# Fitting a nanobody to a putative head-tail joining protein

An arginine sits in a loop of this target, a putative head-tail joining protein from Acidovorax radicis. Its side chain offers a binder both a positive charge to pair with and a long stem to lie against. The binder is a nanobody, and the target sequence may represent just one domain of the protein.

Target: MQAGRISLKCLLQQPSGAVDELQQPIPDDWVTIAEPWCDPVSQSGIEAIRAGADTSVVRVSMGMRARAGVTAAMRLVGKYSGTVYQIEAVLPDNRDRSRMFLVCKVVS

Starting nanobody: QVQLQESGGGLVQPGGSLRLSCAASGTIVSDAVMGWYRQAPGKERELVASIYPDGDADYAESVEGRFTISRDNVKNTLYLQMNSLKPEDTAMYYCRDFKSKSWGQGTQVTVSS

Predicted structure:
Amino acid sequence: MQAGRISLKCLLQQPSGAVDELQQPIPDDWVTIAEPWCDPVSQSGIEAIRAGADTSVVRVSMGMRARAGVTAAMRLVGKYSGTVYQIEAVLPDNRDRSRMFLVCKVVS
Amino acid sequence: QVQLQESGGGLVQPGGSLRLSCAASGTIVSDAVMGWYRQAPGKERELVASIYPDGDADYAESVEGRFTISRDNVKNTLYLQMNSLKPEDTAMYYCRDFKSKSWGQGTQVTVSS
């Protein structure tokens, strides 16, 4: 019996667009726009250590099914873990156009 | 400016079906990324389904297999077909245009045993 790949159920979220009475965005106000299955494919903290930055910074590339409208203003949240992944880059999978990768920073 | 109007809600028995409609103006539903959401009393608004310009769809785990999102490009209208309805599906249902971040006013669905 083959071991399966690790997949995470995530919430893909965009900023809500809600504003307060001064027309300023309400901070930390997110709307879920999809619940993708995500495949973590890499992690790295080495560049942060080399630059003298926060050594707790972890980056993960998340593979998922391709979808229009995904931007770096969005985030992923592990549905069951609650882990927040800030999206830093949106990349097509050049070998499989049905897939894409999100380069994420682990926030929590 | 984007305007969205939901309709088709109502009272239904468990196991029943409803079809919700969202008439849109100021956006073309065939070119848009759009979704249906719901909010039960005392709970946060949650995603139900999304649809993309290519016609592909995403569903929340709680409704997958029971609900179908679709659109009519001639009428510029988004639909949600809800089958096998359960009491936990009782909520105000909203459509949303993801680019403009606009919401409709909502339509009430009540599933009463």

All structures and binding effects here come from calculation, with no laboratory measurement. Residues are numbered sequentially along each chain, without an antibody numbering scheme.

The loop arginine is the target's Arg67, and the nanobody's CDR2 initially meets it and nearby Arg65. CDR2 and the framework also rest on the target strand from Val31 to Ala34, while CDR3 reaches the target's Gln14 to Ser16. Each trial mutates the nanobody and is compared with the template, the best design so far.

## The contact loops and the target strand

Trial 1 combines S50K, D58Y and F98L. In CDR2, Ser50 hydrogen-bonds to the backbone of the target's Ile33, and Asp58 forms salt bridges with its Arg65 and Arg67. In CDR3, Phe98 lies against that same Ile33 and bonds through its backbone to the target's Gln14. The variant is predicted to bind much more weakly, with no reliable pose. Crowding at position 50 or lost charge at 58 could be responsible, but the trial cannot separate the mutations.

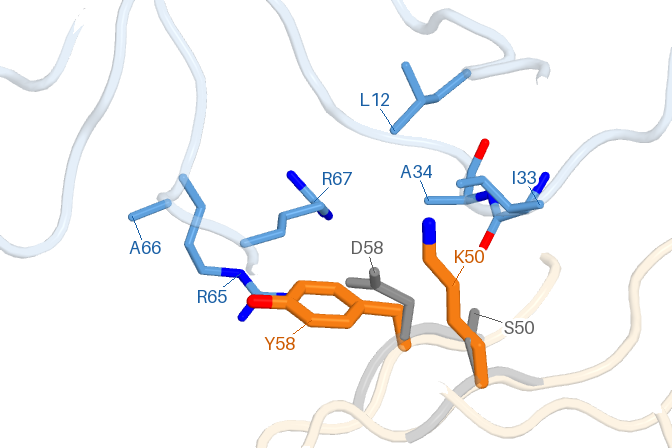
S50K and D58Y, overlaid on the template's pose near the target's Ile33, Arg65 and Arg67, with old side chains gray, new ones orange and target residues blue. These views use one predicted model apiece and draw its polar contacts as dashes; the text goes by what most predictions agree on, which may be fewer bonds.

Trial 2 makes K101Q in CDR3, where Lys101 touches the target's Gln14 and hydrogen-bonds to the backbone of its Pro15. Predicted affinity falls sharply, and the complex has no dependable model. Glutamine can also donate a hydrogen bond, so these contacts alone do not explain the loss.

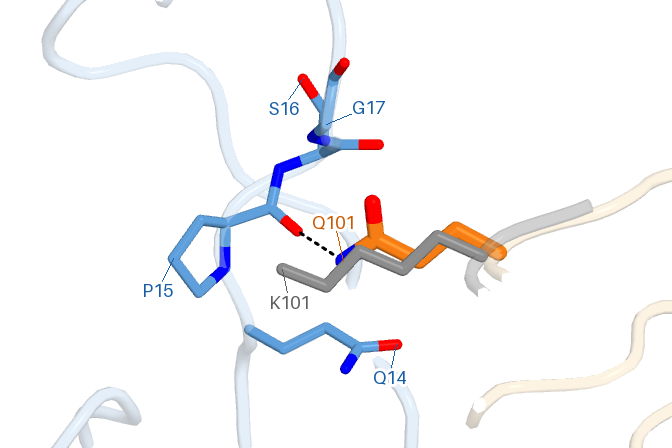
K101Q beside the target's Gln14, Pro15 and Ser16.

Trial 3 brings together V33I, D56N and D58I. Val33 in CDR1 only grazes the target's Ala68, while Asp56 pairs with the target's Arg65 and Asp58 with both Arg65 and Arg67. The set is predicted to impair binding severely and leaves the pose uncertain. Removing both charges opposite the arginines is a plausible cause, though no mutation is isolated.

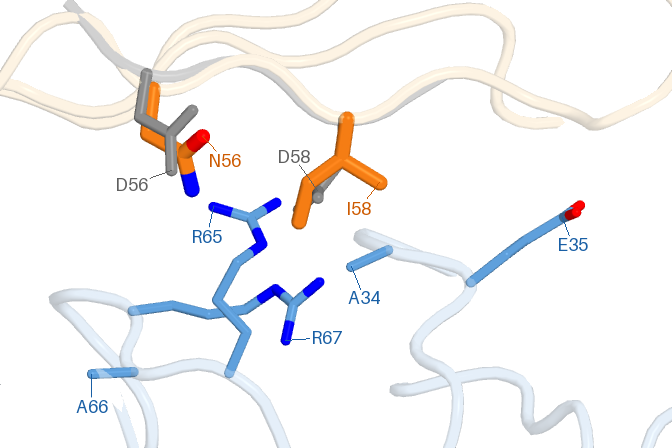
D56N and D58I, placed on the template's pose near the target's Arg65 and Arg67.

Trial 4 removes a hydroxyl from CDR2 with Y59F. Tyr59 has no lasting contact with the target. The variant is predicted to bind more tightly and becomes the template. Phe59 makes no lasting contact either, so any benefit is presumably indirect, perhaps through the way the loop sits.

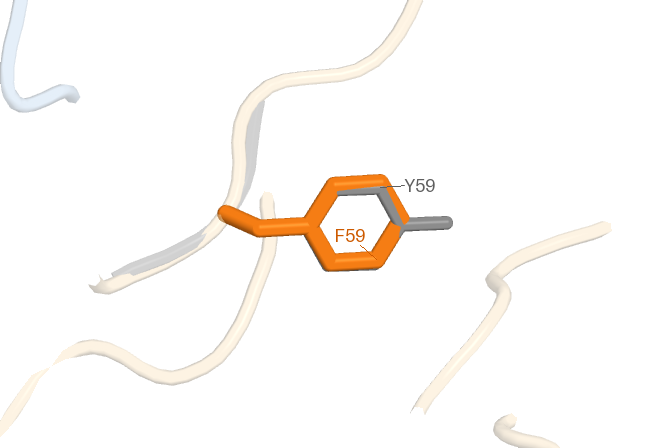
Y59F, with no target residue near enough to be drawn.

Trial 5, S50A, removes the hydroxyl that bonds to the backbone of the target's Ile33. Predicted affinity drops steeply, and no convincing pose emerges. Alanine is too small to cause crowding, which suggests that the hydrogen bond itself helps hold the nanobody against the strand.

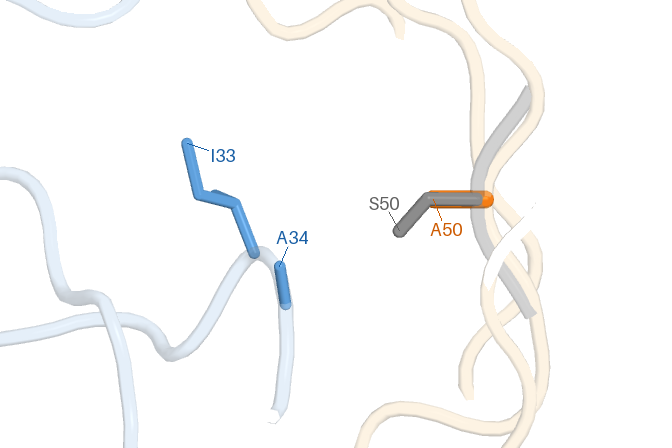
S50A on the template's pose, beside the target's Ile33 and Ala34.

Trial 6 tests D58N, again at the aspartate paired with the target's Arg65 and Arg67. This mutation is predicted to impair binding greatly, leaving no trustworthy pose. Asparagine has nearly the same shape as aspartate, so the negative charge appears to be part of what this position needs.

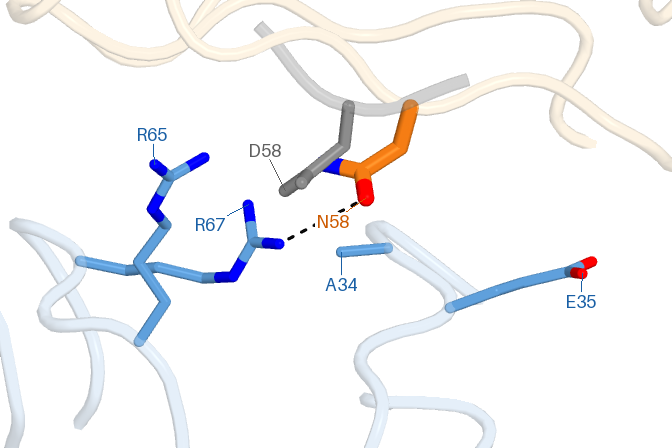
D58N near the target's Glu35, Arg65 and Arg67.

Trial 7 makes F98T, replacing the CDR3 ring that rests on the target's Ile33 while the residue's backbone bonds to the target's Gln14. Predicted affinity rises, and the mutation joins Y59F in the template. Thr98 keeps both interactions. Elsewhere, the nanobody's Val33 shifts from the target's Ala68 to Gly69, and its Leu47 and Ser50 gain contact with the target's Thr32 and Ala34, respectively. Its Ala57 and Asp58 let go of the target's Arg65. The smaller side chain may allow the nanobody to settle differently along the strand.

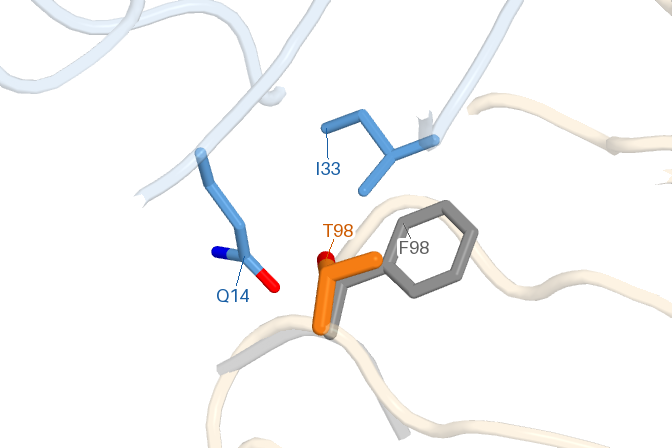
F98T beside the target's Gln14 and Ile33.

## Around the arginine loop

Trial 8 combines Y52N, P53R and R96I. Tyr52 lies against the target's Ala34 and Arg67, also hydrogen-bonding to the latter, and Pro53 touches its Ala68 and Gly69. In CDR3, Arg96 bonds to the target's Gln14 and Ser16 backbone and leans on its Val31. The variant is predicted to bind far more weakly and cannot be placed with confidence. Disturbing both CDR2 and CDR3 probably costs too much, but each mutation's share is unknown.

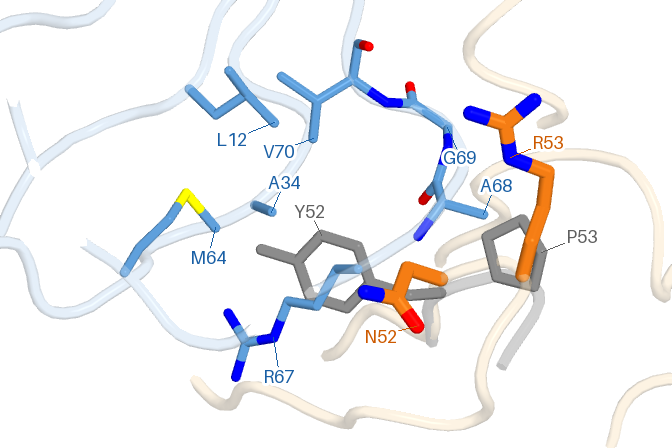
Y52N and P53R, overlaid on the template's pose near the target's Ala34, Arg67, Ala68 and Gly69.

Trial 9 makes D54N in CDR2, where Asp54 rests against the target's Arg67. Predicted affinity falls a long way, with no settled pose. Although Asp54 forms no salt bridge in the template, its charge may still be useful so close to an arginine.

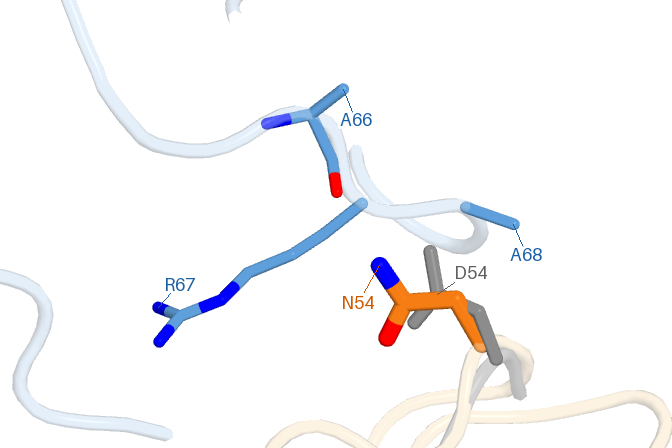
D54N on the template's pose, near the target's Ala66, Arg67 and Ala68.

Trial 10 tries D56T. Asp56 now forms salt bridges with the target's Arg65 and Arg67 and also lies against Arg67. The mutation is predicted to impair binding strongly. Thr56 holds no persistent contact, and the nanobody's Val33 and Pro53 lose the target's Gly69. A short, neutral side chain seems able neither to pair with the arginines nor to cover them.

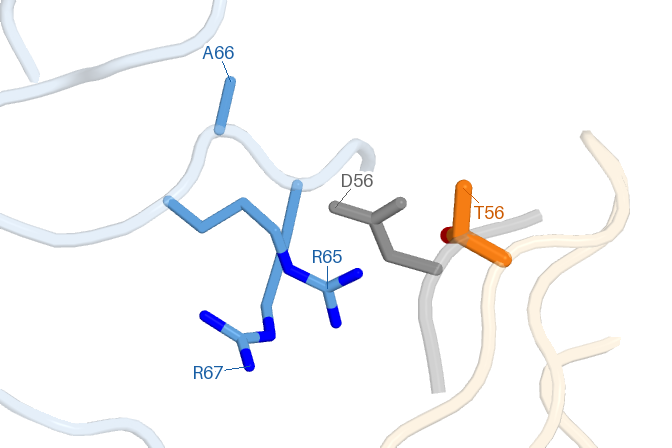
D56T opposite the target's Arg65, Ala66 and Arg67.

Trial 11 introduces S50Y. Ser50 bonds to the backbone of the target's Ile33 and now touches its Ala34 too. The variant is predicted to bind much more weakly, and its placement is unreliable. Tyrosine keeps a hydroxyl but carries it at the end of a large ring, probably too far out for this close approach to the strand.

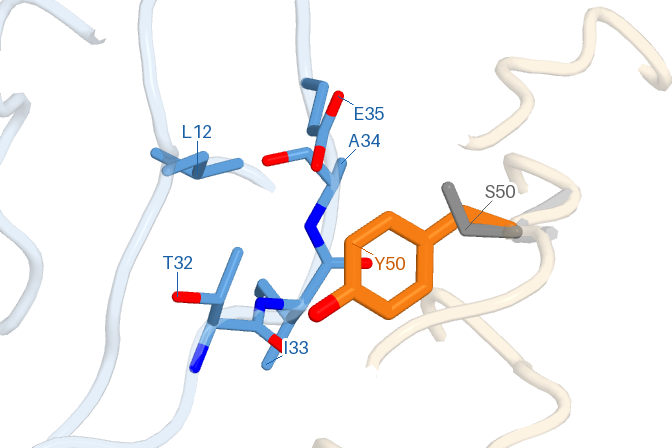
S50Y, placed on the template's pose by the target's Thr32, Ile33 and Ala34.

Trial 12 joins D54G, D56T and K101R. Both aspartates touch the target's Arg67, Asp56 pairs with it and with Arg65, and Lys101 meets the target's Gln14 and Pro15 backbone. Predicted affinity plunges, and no credible pose remains. D56T was already costly alone, so little can be concluded about the other mutations.

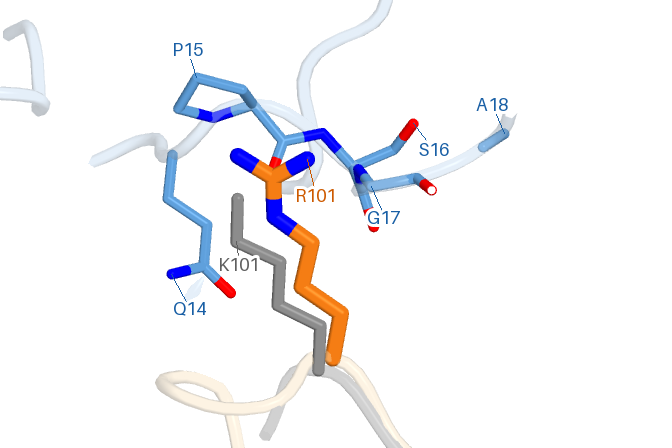
K101R on the template's pose, beside the target's Gln14, Pro15, Ser16 and Gly17.

Trial 13 combines S50Y, D54E and T98I. Ser50 contacts the target's Ile33 backbone and Ala34, Asp54 its Arg67, and Thr98 its Ile33 and Gln14. Together the mutations are predicted to impair binding severely, again without a dependable pose. S50Y could account for this by itself, and the accompanying changes do not rescue it.

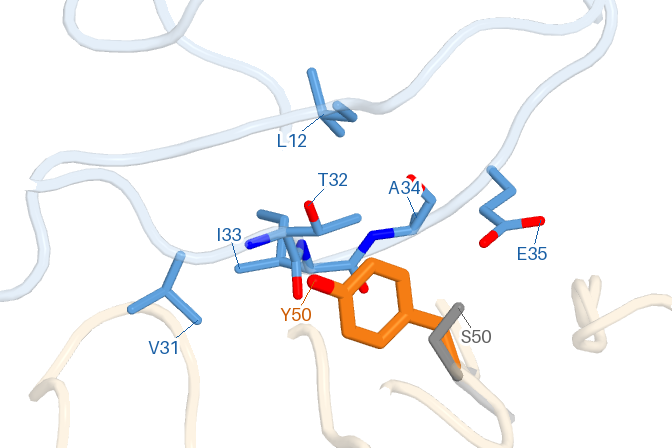
S50Y, overlaid on the template's pose near the target's Leu12, Ile33 and Ala34.

Trial 14 makes D56M, exchanging the aspartate paired with the target's Arg65 and Arg67 for a longer, nonpolar residue. Predicted affinity is about the same, and the template is retained. Met56 lies against both arginines. The nanobody's Asp54 gains contact with the target's Ala68, and its Glu61 a salt bridge to the target's Lys79. Meanwhile, its Val33 loses the target's Gly69, and its Asp58 a bond to the target's Glu35 backbone. Covering the arginines apparently can substitute for pairing with them, provided the side chain has more reach than threonine.

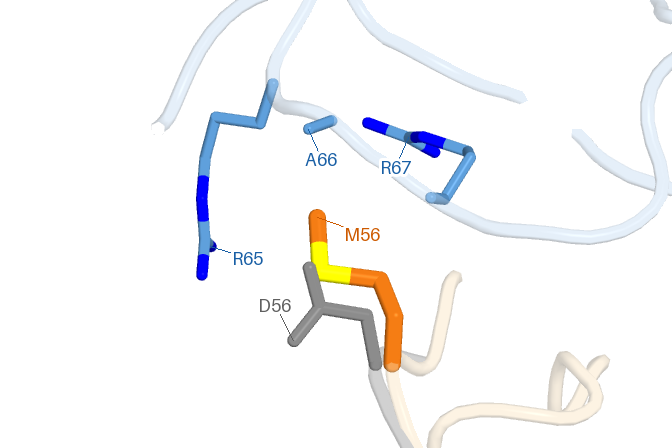
D56M opposite the target's Arg65 and Arg67.

Trial 15 tests D58H. In this template, Asp58 pairs with the target's Arg67, touches its Glu35 and bonds to that residue's backbone. The variant is predicted to bind far more weakly, with its pose in doubt. Histidine is bulkier and mostly neutral, so it probably cannot reproduce this arrangement.

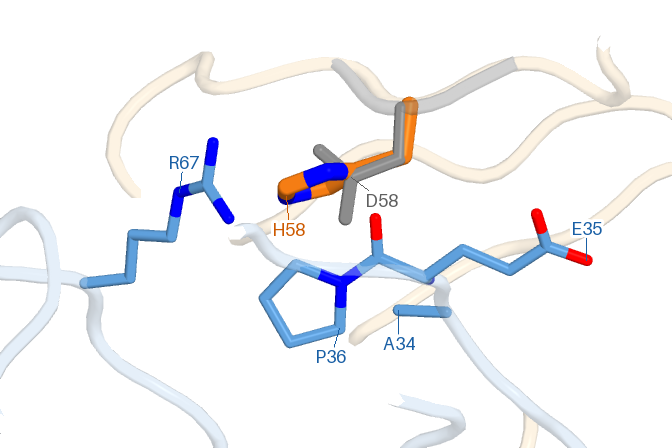
D58H on the template's pose, near the target's Ala34, Glu35 and Arg67.

## CDR2 and CDR3 across the site

Trial 16 combines Y52F, D56F and K101Q. Tyr52 rests on the target's Ala34 and Arg67 and hydrogen-bonds to Arg67, Asp56 pairs with the target's Arg65 and Arg67, and Lys101 meets its Gln14 and Pro15 backbone. The combination is predicted to improve binding, and all three mutations enter the template.

Phe52 gives up the hydrogen bond but adds contact with the target's Leu12, and Phe56 covers both arginines. Gln101 keeps the Pro15 bond and lies along the target's Ser16 and Gly17. The nanobody's Asp54, Asp58 and Glu61 gain contacts, while its Val33, Leu47 and Ser50 lose some. Aromatic rings suit arginine's flat, charged tip, which may explain the gain, but no single mutation can be credited. K101Q was very costly in trial 2, so its effect seems to depend on the surrounding sequence.

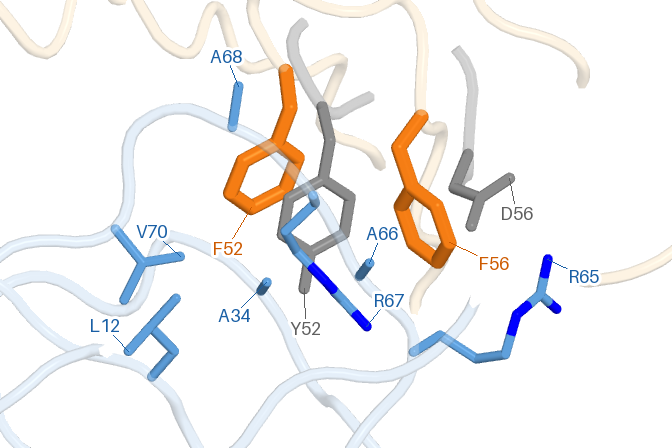
Y52F and D56F near the target's Leu12, Ala34, Arg65 and Arg67.

Trial 17 applies S50Y to the new template, where Ser50 still bonds to the backbone of the target's Ile33. Predicted affinity falls sharply, and no firm pose is found. The changes nearby have apparently made no room for a ring here.

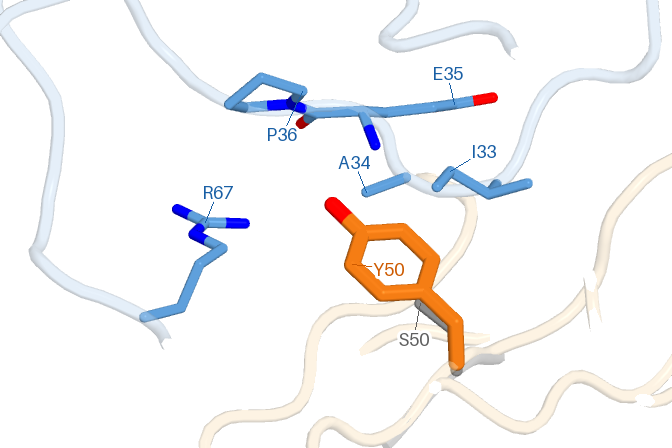
S50Y, placed on the template's pose beside the target's Ile33, Ala34 and Glu35.

Trial 18, D58E, lengthens the acidic side chain that touches the target's Ala34, bonds to its Glu35 backbone and pairs with its Arg67. The variant is predicted to bind much more weakly. Glu58 preserves the hydrogen bond and salt bridge but rests on Glu35 instead of Ala34, and the nanobody's Glu61 loses the target's Lys9 and Lys79. The extra carbon may displace the neighboring framework, suggesting that length matters here as well as charge.

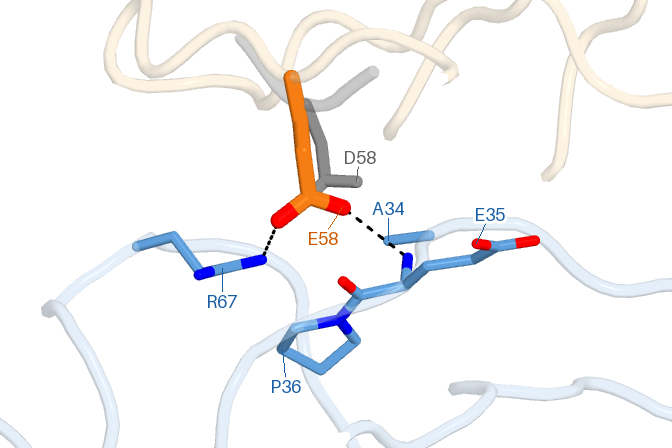
D58E near the target's Ala34, Glu35 and Arg67.

Trial 19 makes R96G, removing the CDR3 side chain that bonds to the target's Gln14 and Ser16 backbone and lies on its Val31. This is predicted to impair binding. Gly96 has no stable contact. The nanobody's Thr98 no longer packs against the target's Gln14, its Gln101 loses the Pro15 bond, and its Pro53 leaves the target's Gly69. A new backbone bond from its Glu61 to the target's Glu35 does not compensate. Arg96 probably helps position its CDR3 neighbors as well as making contacts of its own.

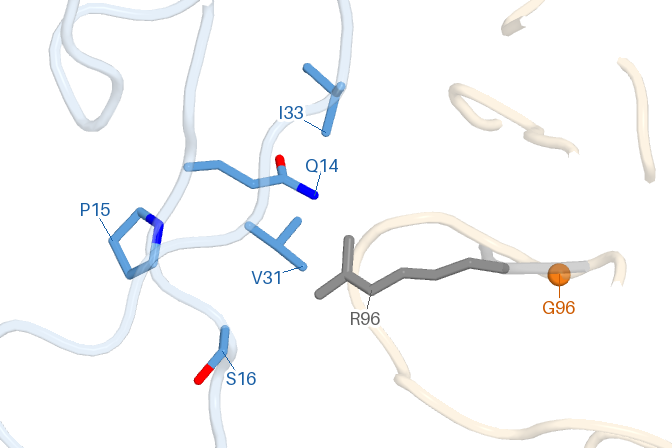
R96G near the target's Gln14, Ser16 and Val31.

## The whole interface

The best design is the template from trial 16, carrying Y52F, D56F, Y59F, F98T and K101Q. It is predicted to bind far more tightly than the starting nanobody, and its interface is modelled with confidence.

Final nanobody: QVQLQESGGGLVQPGGSLRLSCAASGTIVSDAVMGWYRQAPGKERELVASIFPDGFADFAESVEGRFTISRDNVKNTLYLQMNSLKPEDTAMYYCRDTKSQSWGQGTQVTVSS

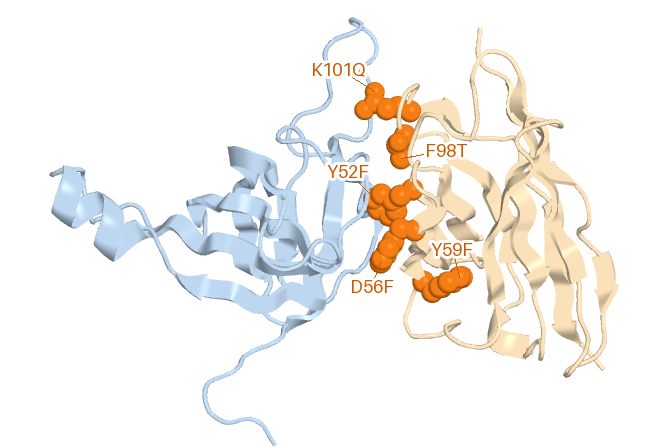
The final complex, with the target pale blue, the nanobody pale orange and side chains that differ from the start as orange spheres.

Along the target strand from Val31 to Ala34, the predictions favor a small hydrogen-bond donor at nanobody position 50, where serine reaches the backbone. The nanobody's Tyr37, Leu47 and Trp103 cover this strand too, although they were never varied. At the target's arginine loop, the predictions favor aspartate at nanobody positions 54 and 58, with phenylalanines at 52 and 56 in the best combination. Position 56 can do without a charge if its side chain is large enough to lie across the arginines.

Facing the target's Gln14 to Gly17, the favored CDR3 has a long hydrogen-bonding arginine at 96 and a compact threonine at 98, with glutamine at 101 supported only in combination. Away from the contacts, phenylalanine is preferred to tyrosine at 59. The changes to avoid, by these predictions, are adding bulk or removing the hydroxyl at 50, neutralizing 54 or 58, lengthening 58, placing a short neutral residue at 56, and stripping the side chain from 96.